The target was an SMI1/KNR4 family protein from Streptomyces.

Target sequence: MSWVPRIVESIHWDPLSLEIPWDAVEGELHCVLPEDFKELAQTFGAGVFSGFIEIAWTGGVERPLLGEWNSLRQISKVNTFAAEDLQRYGVYQPGGSGLLPWANTYSECQIYWLADSGPPSEWSVIVQDSEGEWSEFKMSASEFIFRVLTEVEFKFSVAEYGSPFYELSSDIEDI

Starting minibinder sequence: FLRRISRIVPLQWLKWAYLELVSKGVSDIDEIVKYALEIFGEDFPISPEDLRRVFEIFRERFQ

In silico complex, binder last:
Amino acid sequence: MSWVPRIVESIHWDPLSLEIPWDAVEGELHCVLPEDFKELAQTFGAGVFSGFIEIAWTGGVERPLLGEWNSLRQISKVNTFAAEDLQRYGVYQPGGSGLLPWANTYSECQIYWLADSGPPSEWSVIVQDSEGEWSEFKMSASEFIFRVLTEVEFKFSVAEYGSPFYELSSDIEDI
Amino acid sequence: FLRRISRIVPLQWLKWAYLELVSKGVSDIDEIVKYALEIFGEDFPISPEDLRRVFEIFRERFQ
């Protein structure tokens, strides 16, 4: 069962039906992305969940998911601190396995999949927190988001601060 | 400010760039900006002026 409908219900969101050129994005990555992530992007668009967690946008010209991936690949090759931090999992490369960034939090957590040649629906969620500590979650992206928003006891949850909500990037003033 | 930057690039990438040069004894913020731009490319969507400001904030934060 997809977790996206549960997120929509929890937020009382009026779902969008955006068209995103996934063939182009996946062609650059040389892999297929999880279907629930594509559903998240198409349902919510560019924006922020509960003022806290933001998925890497893939619609439109900028496509930060690809930019973040390319930046991560480059810095991991040339920077000693990045190479040391990232060596536990490696960075995703076409034809291989490793970290593929897809979200972050305003608490400076970086959120990845551990991407590999297996089914994208089975990729784990990997989080590095602001202190550099790694956590692994055997769950989908949509399940991770839902639990962050709604489950008080979940490690990275913001549920204790209020009911879930969503804000489109176009509605956010970040001066 | 950092919130706006974090929506463009994860702050951790910029922290790695900062730490690398500081660990080698570099204190000139403009050198750190140049290094970041060399890593991320000239199409990187953050201006040198904004990068300078980020690294000045990191200098105060990380001592």
């Amino acid at each position: 069962m997809s977790w996206v409908p549960r997120i929509v219900e929890s937020i009382h969101w009026d779902p969008l039906s955006l068209e995103i050129p996934w063939d182009a994005v996946e062609g650059e990555l040389h892999c297929v992305l999880p279907e629930d992530f594509k559903e998240l992007a198409q349902t919510f668009g560019a924006g922020v969940f509960s003022g806290f967690i933001e998925i890497a946008w893939t619609g439109g010209v900028e496509r930060p998911l690809l930019g973040e991936w390319n930046s991560l690949r480059q810095i991991s090759k040339v920077n000693t601190f990045a190479a040391e931090d990232l060596q536990r999992y490696g960075v995703y490369q076409p034809g291989g396995s490793g970290l593929l960034p897809w979200a972050n939090t305003y608490s400076e957590c970086q959120i990845y999949w551990l991407a590999d040649s297996g089914p994208p629906s089975e990729w784990s969620v990997i989080v590095q927190d602001s202190e550099g500590e790694w956590s692994e979650f055997k769950m989908s992206a949509s399940e991770f988001i839902f639990r962050v928003l709604t489950e008080v006891e979940f490690k990275f949850s913001v549920a204790e601060y209020g009911s879930p909500f969503y804000e489109l990037s176009s509605d956010i003033e970040d001066i | 400010f950092l919130r706006r930057i974090s929506r463009i690039v994860p702050l951790q990438w910029l922290k790695w760039a900062y730490l690398e040069l500081v660990s080698k004894g570099v204190s000139d913020i403009d050198e750190i900006v140049k290094y970041a731009l060399e890593i991320f490319g000239e199409d990187f969507p953050i201006s040198p002026e904004d990068l300078r400001r980020v690294f000045e904030i990191f200098r105060e934060r990380f001592q």

All structures and binding effects described here were computed, and none were measured.

The first variant changed the binder's R to E at position 7, and it came out behind in the prediction. From helix 1, R7 had formed a salt bridge with target E54, hydrogen-bonded to S169 and rested against Y106. E7 stayed against Y106 and hydrogen-bonded to it, but placed a negative charge near E54, probably turning attraction into repulsion. The starting design remained the parent, the best design so far and the basis for the next variant.

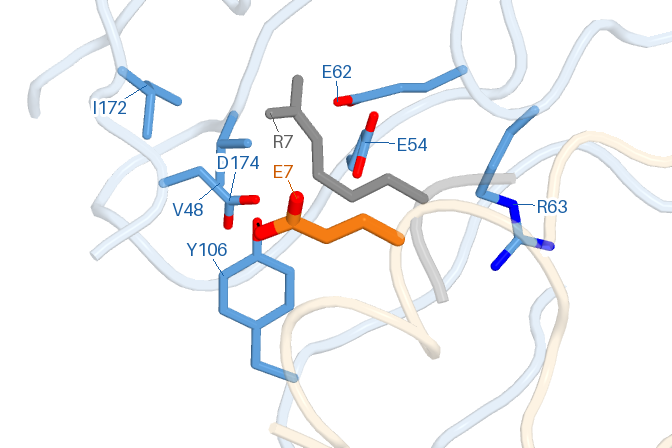
R to E at position 7, with the old side chain in gray, the new one in orange and target residues, including E54, Y106 and D174, in blue. In every panel, a dashed line is a polar contact in that particular model; only those that persist from model to model count as bonds in the text.

Changing L to H at position 11 and W to I at position 16, both in helix 2, was expected to reduce affinity sharply. L11 had lain against target E108. W16 had nestled among target L72, I75, F81, A82, D85 and L86, with hydrogen bonds to D85 and, through the backbone, N79. The variant could not be placed reliably on the target. Losing the large indole ring was a plausible cause, though neither substitution was tried alone.

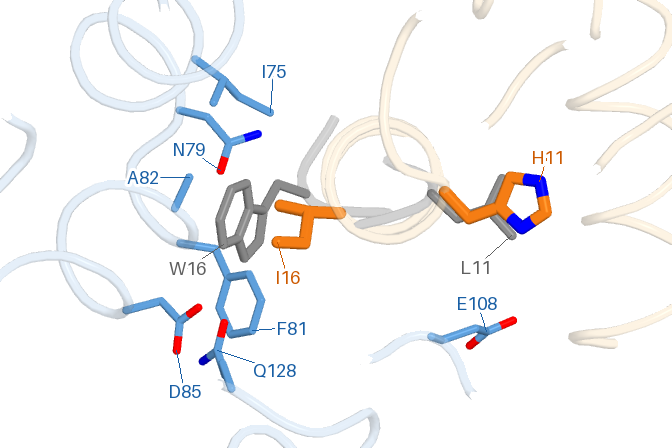
W to I at position 16 and L to H at position 11, with target I75, F81, D85 and E108.

A variant with R to K at position 7 and R to Q at position 61 was expected to be a weaker binder. K7 kept the positive charge and the contact with target Y106, but lost the links to E54 and S169. In helix 4, Q61 gave up the salt bridge with target E108. Charge alone may not replace arginine's broad hydrogen-bonding group at position 7, but the paired substitutions left that uncertain.

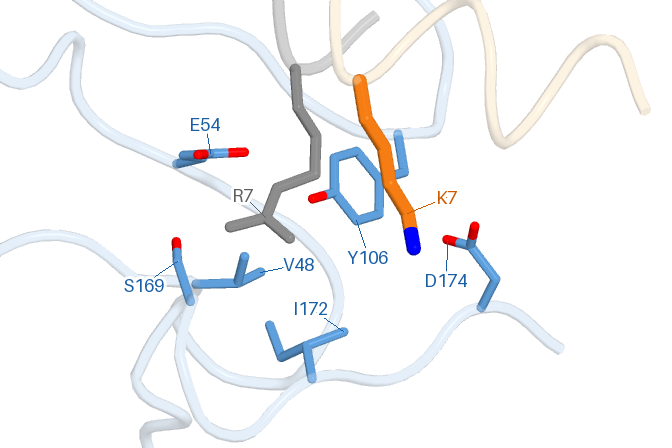
R to K at position 7, with target E54, Y106 and S169.

R to E at position 3 was expected to hurt binding. Both side chains leaned on target Y106, but the binder's R7, a helical turn away, lost its bonds to E54 and S169. An added negative charge may have unsettled helix 1 on this acidic surface.

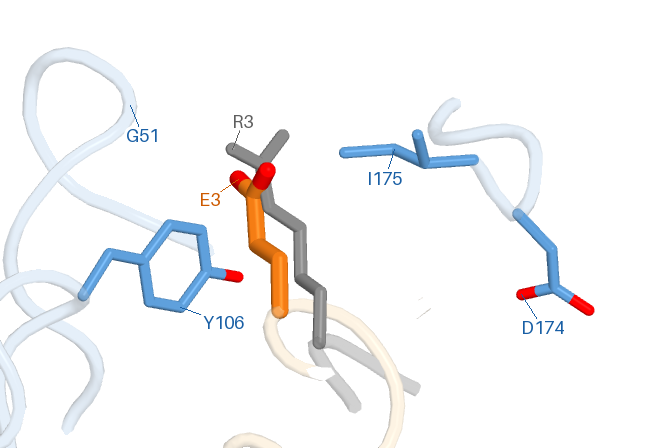
R to E at position 3, with target Y106 and D174.

With S to N at position 23, the design fell behind the parent in the prediction. This helix 2 residue touched target F81 in either form, while the binder's W13 shifted from Q110 and Y112 toward E68 and P101. A larger polar group may have fitted less well beside the aromatic ring, but the contacts gave no clear explanation.

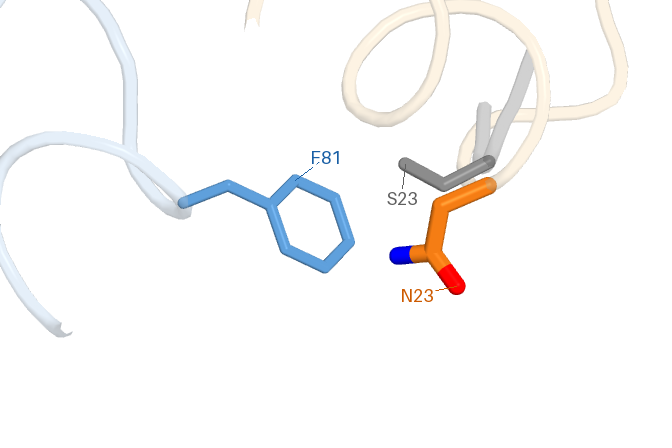
S to N at position 23, with target F81.

Substituting R to D at position 7 was expected to give a much weaker binder. Like glutamate, aspartate hydrogen-bonded to target Y106 but brought a like charge close to E54, and the bonds to E54 and S169 disappeared. A new salt bridge between binder R4 and target D174 and a backbone hydrogen bond between binder S6 and target N104 apparently did not compensate.

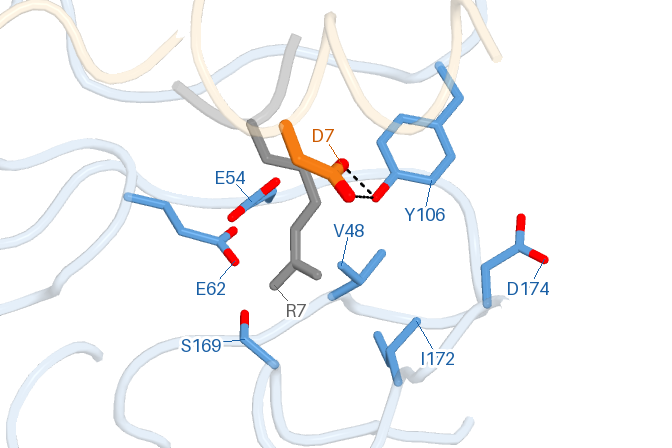
R to D at position 7, with target E54, Y106 and S169.

The variant carrying R to E at position 4 came out far behind in the prediction. R4 had only grazed target D174, and E4 made no lasting contact. So small a local change did not account for the size of the effect, although repulsion between helix 1 and the acidic target could have acted at a distance.

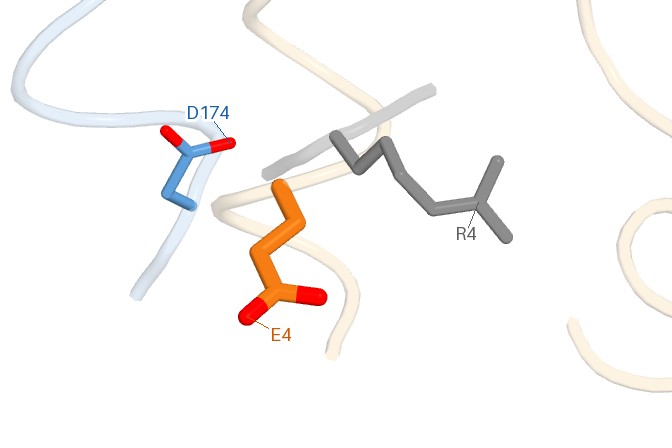
R to E at position 4, with target D174.

Together, P to H at position 10 and Q to N at position 12 were expected to reduce affinity. P10, in the loop before helix 2, had sat against target E68. H10 hydrogen-bonded to E68 and reached N104 and Q110, while N12 kept the contact with target Q110 and added a hydrogen bond to Q128. These gains did not explain the result. Proline's rigidity may have mattered, or the new polar groups may have been costly to remove from water.

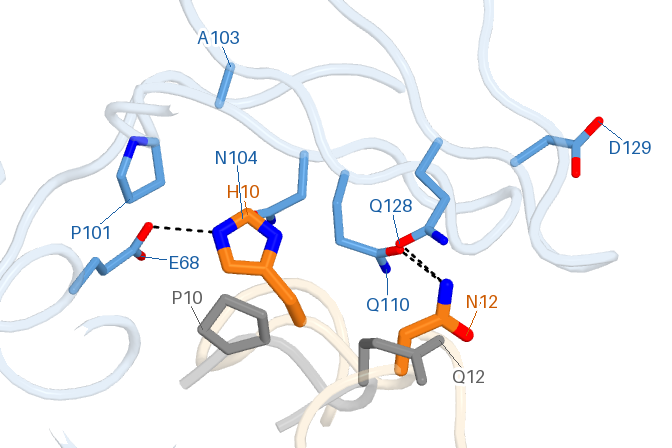
P to H at position 10 and Q to N at position 12, with target E68, N104, Q110 and Q128.

W to I at position 13 left the predicted affinity about unchanged. The tryptophan, in helix 2, had touched target S71, L72, Q110 and Y112, whereas isoleucine met S71 and I75. This suggested that a smaller hydrophobic group could serve here and that reaching Q110 and Y112 was dispensable. The substitution was not kept.

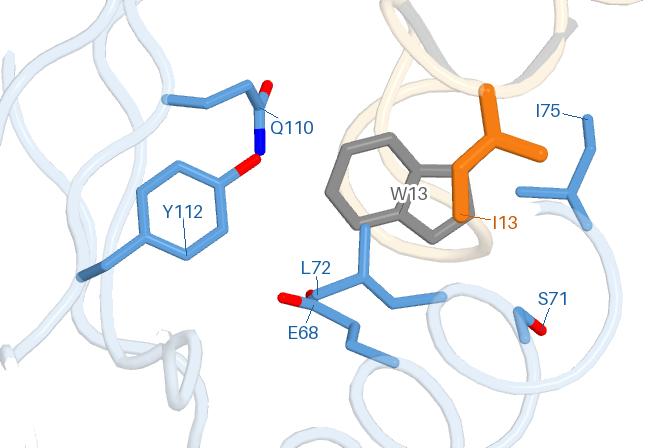
W to I at position 13, with target S71, L72, I75, Q110 and Y112.

Combining R to N at position 7 with L to V at position 19 was expected to hurt binding. N7 touched target E54 and hydrogen-bonded to Y106, but could not form a salt bridge and lost the bond to S169. In helix 2, V19 still met target F81, as L19 had. The result fitted a preference for arginine at position 7, though the shorter valine could also have contributed.

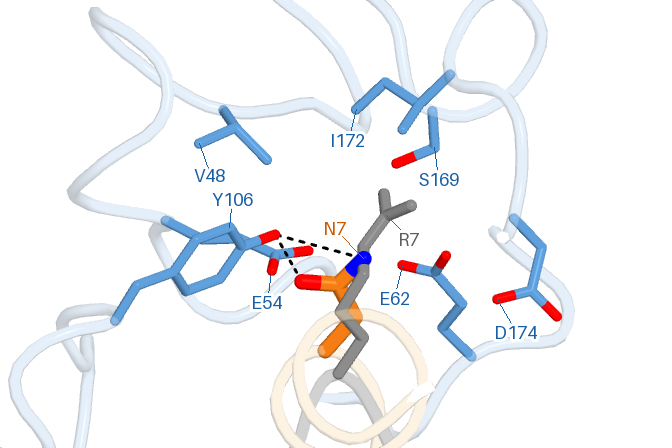
R to N at position 7, with target E54, Y106 and S169.

A to G at position 17, paired with E to L at position 20, came out behind in the prediction. A17 had lightly brushed target I75 and N79, and G17 brushed only N79. E20 had hydrogen-bonded to both the side chain and backbone of target T80, whereas L20 lay against N79 and F81 without those bonds. Either their loss or glycine's tendency to loosen a helix could have been responsible.

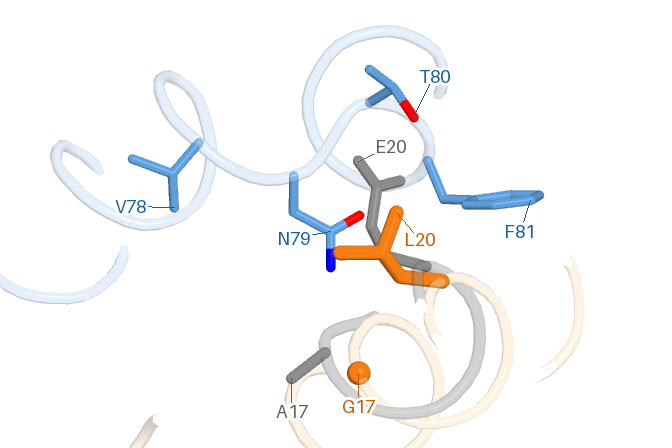
E to L at position 20 and A to G at position 17, with target N79, T80 and F81.

W to F at position 13 was expected to enhance affinity. Phenylalanine kept the contacts with target S71 and L72, added E68 and left Q110 and Y112. The smaller ring probably fitted this target helix better than tryptophan, whose contacts had shifted in many variants, while offering a flat face that isoleucine lacked. This variant became the parent.

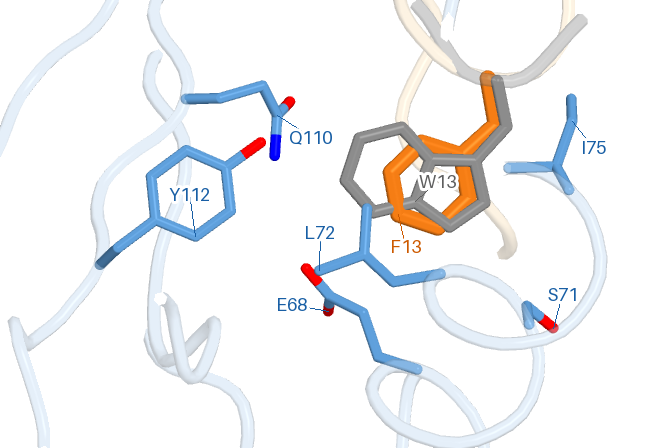
W to F at position 13, with target E68, S71, L72, Q110 and Y112.

On the new parent, R to E at position 61 made little difference to predicted binding. The salt bridge with target E108 vanished, and binder R7 gained a hydrogen bond to target Y106. The bridge thus seemed to contribute little, which hinted that position 7 had mattered more in the earlier K7 and Q61 variant. R61 was retained.

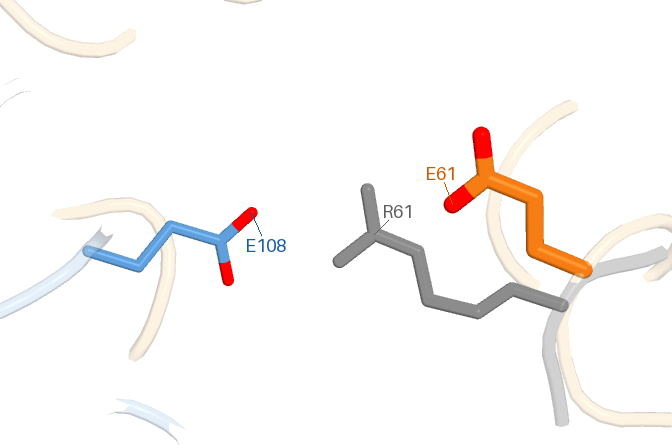
R to E at position 61, with target E108.

The variant with L to M at position 21 and E to S at position 42 came out ahead in the prediction. Neither position, in helices 2 and 3 respectively, held a persistent target contact before or after. However, binder D43 now touched target G67 and hydrogen-bonded to S71, and binder F44 reached E68. The effect seemed indirect, perhaps through a repositioned end of helix 3 or less negative charge, and could not be assigned to either substitution. Both were carried into the new parent.

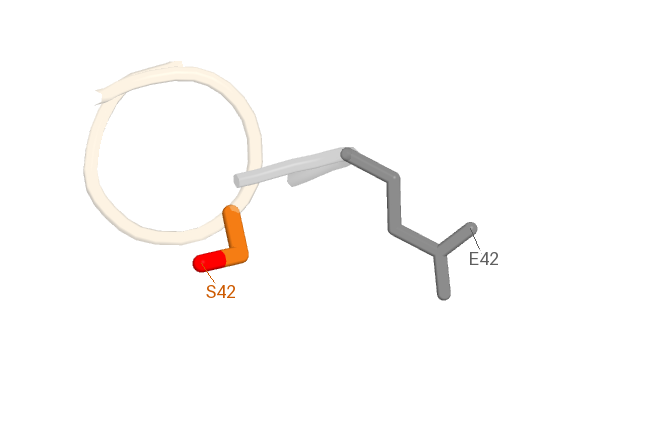
E to S at position 42, with the old binder laid onto the new pose and no target residue near enough to draw.

Changing I to H at position 39 and D to H at position 43 was expected to be roughly neutral. In helix 3, I39 had covered target Q74, I75 and V78, but H39 met only I75. H43 stayed by target G67 without the hydrogen bond to S71. Meanwhile binder R7 left I172 and bonded to E54, Y106 and S169, possibly offsetting these losses. The parent stayed the same.

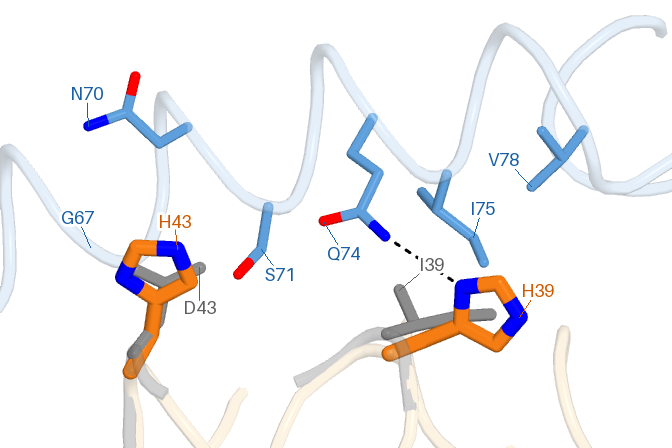
I to H at position 39 and D to H at position 43, with target G67, S71, Q74, I75 and V78.

L to Y at position 11, together with D to H at position 43, was expected to make a weaker binder. Y11 still lay against target E108, but binder K15 lost its salt bridge to that residue and binder F13 lost contact with E68. H43 touched G67 and N70, again without bonding to S71, and R7 gained the same bonds as in the previous variant. Since that variant had tolerated H43, the bulkier tyrosine was the likelier cause, though it was not isolated.

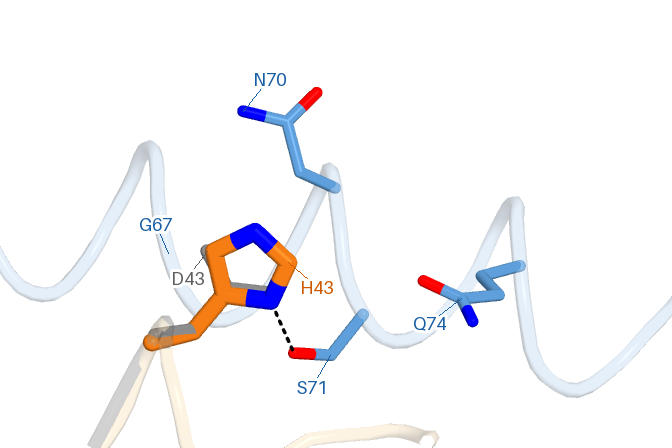
D to H at position 43, with target G67, N70 and S71.

V to T at position 22 came out level with the parent in the prediction. The two side chains were similar in shape and neither engaged the target steadily from this spot in helix 2, so the added hydroxyl probably had little to affect. It was not carried forward.

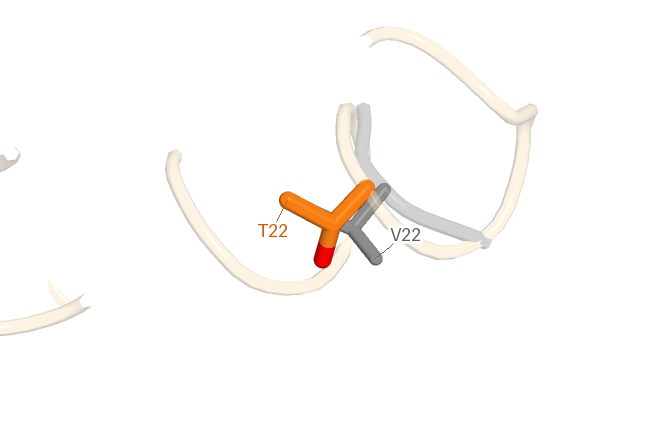
V to T at position 22, with no target residue near enough to draw.

The best design overall carried W to F at position 13, L to M at position 21 and E to S at position 42. It was expected to be a much stronger binder than the starting design, and its interface was modelled with confidence.

Final minibinder sequence: FLRRISRIVPLQFLKWAYLEMVSKGVSDIDEIVKYALEIFGSDFPISPEDLRRVFEIFRERFQ

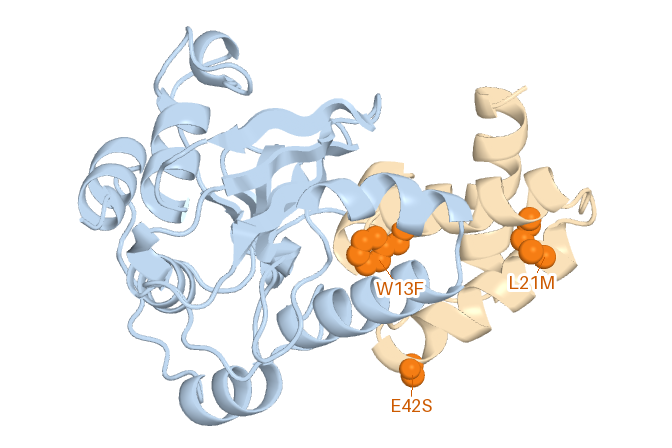
The final complex, with the target in pale blue, the binder in pale orange and the side chains that differ from the start as orange spheres.

Overall, the predictions favored an aromatic core on the binder's helix 2. W16 filled the site around target L72, I75, F81 and L86 and bonded to D85, while phenylalanine did best of the residues tried at position 13, against target E68, S71 and L72. Around this core, the favored designs kept hydrophobic L19 and small S23 by target F81, E20 bonding to T80, P10 in the loop, and L11 and K15 by E108, although most of these were never varied alone. The binder's helix 3 and the following loop extended the interface through Y35, I39, F40, D43 and F44, with some apparent tolerance at positions 39 and 43.

On the binder's helix 1, the predictions favored arginine at positions 3, 4 and 7, near target E54, Y106 and D174, and acidic residues there were the clearest thing to avoid. Variants that shrank W16, put a polar ring at position 11 or removed the hydrogen bonds of E20 also fell behind, each alongside another substitution. Positions 22 and 61 tolerated the single substitutions tried, and extra hydrogen bonds did not by themselves improve predicted affinity.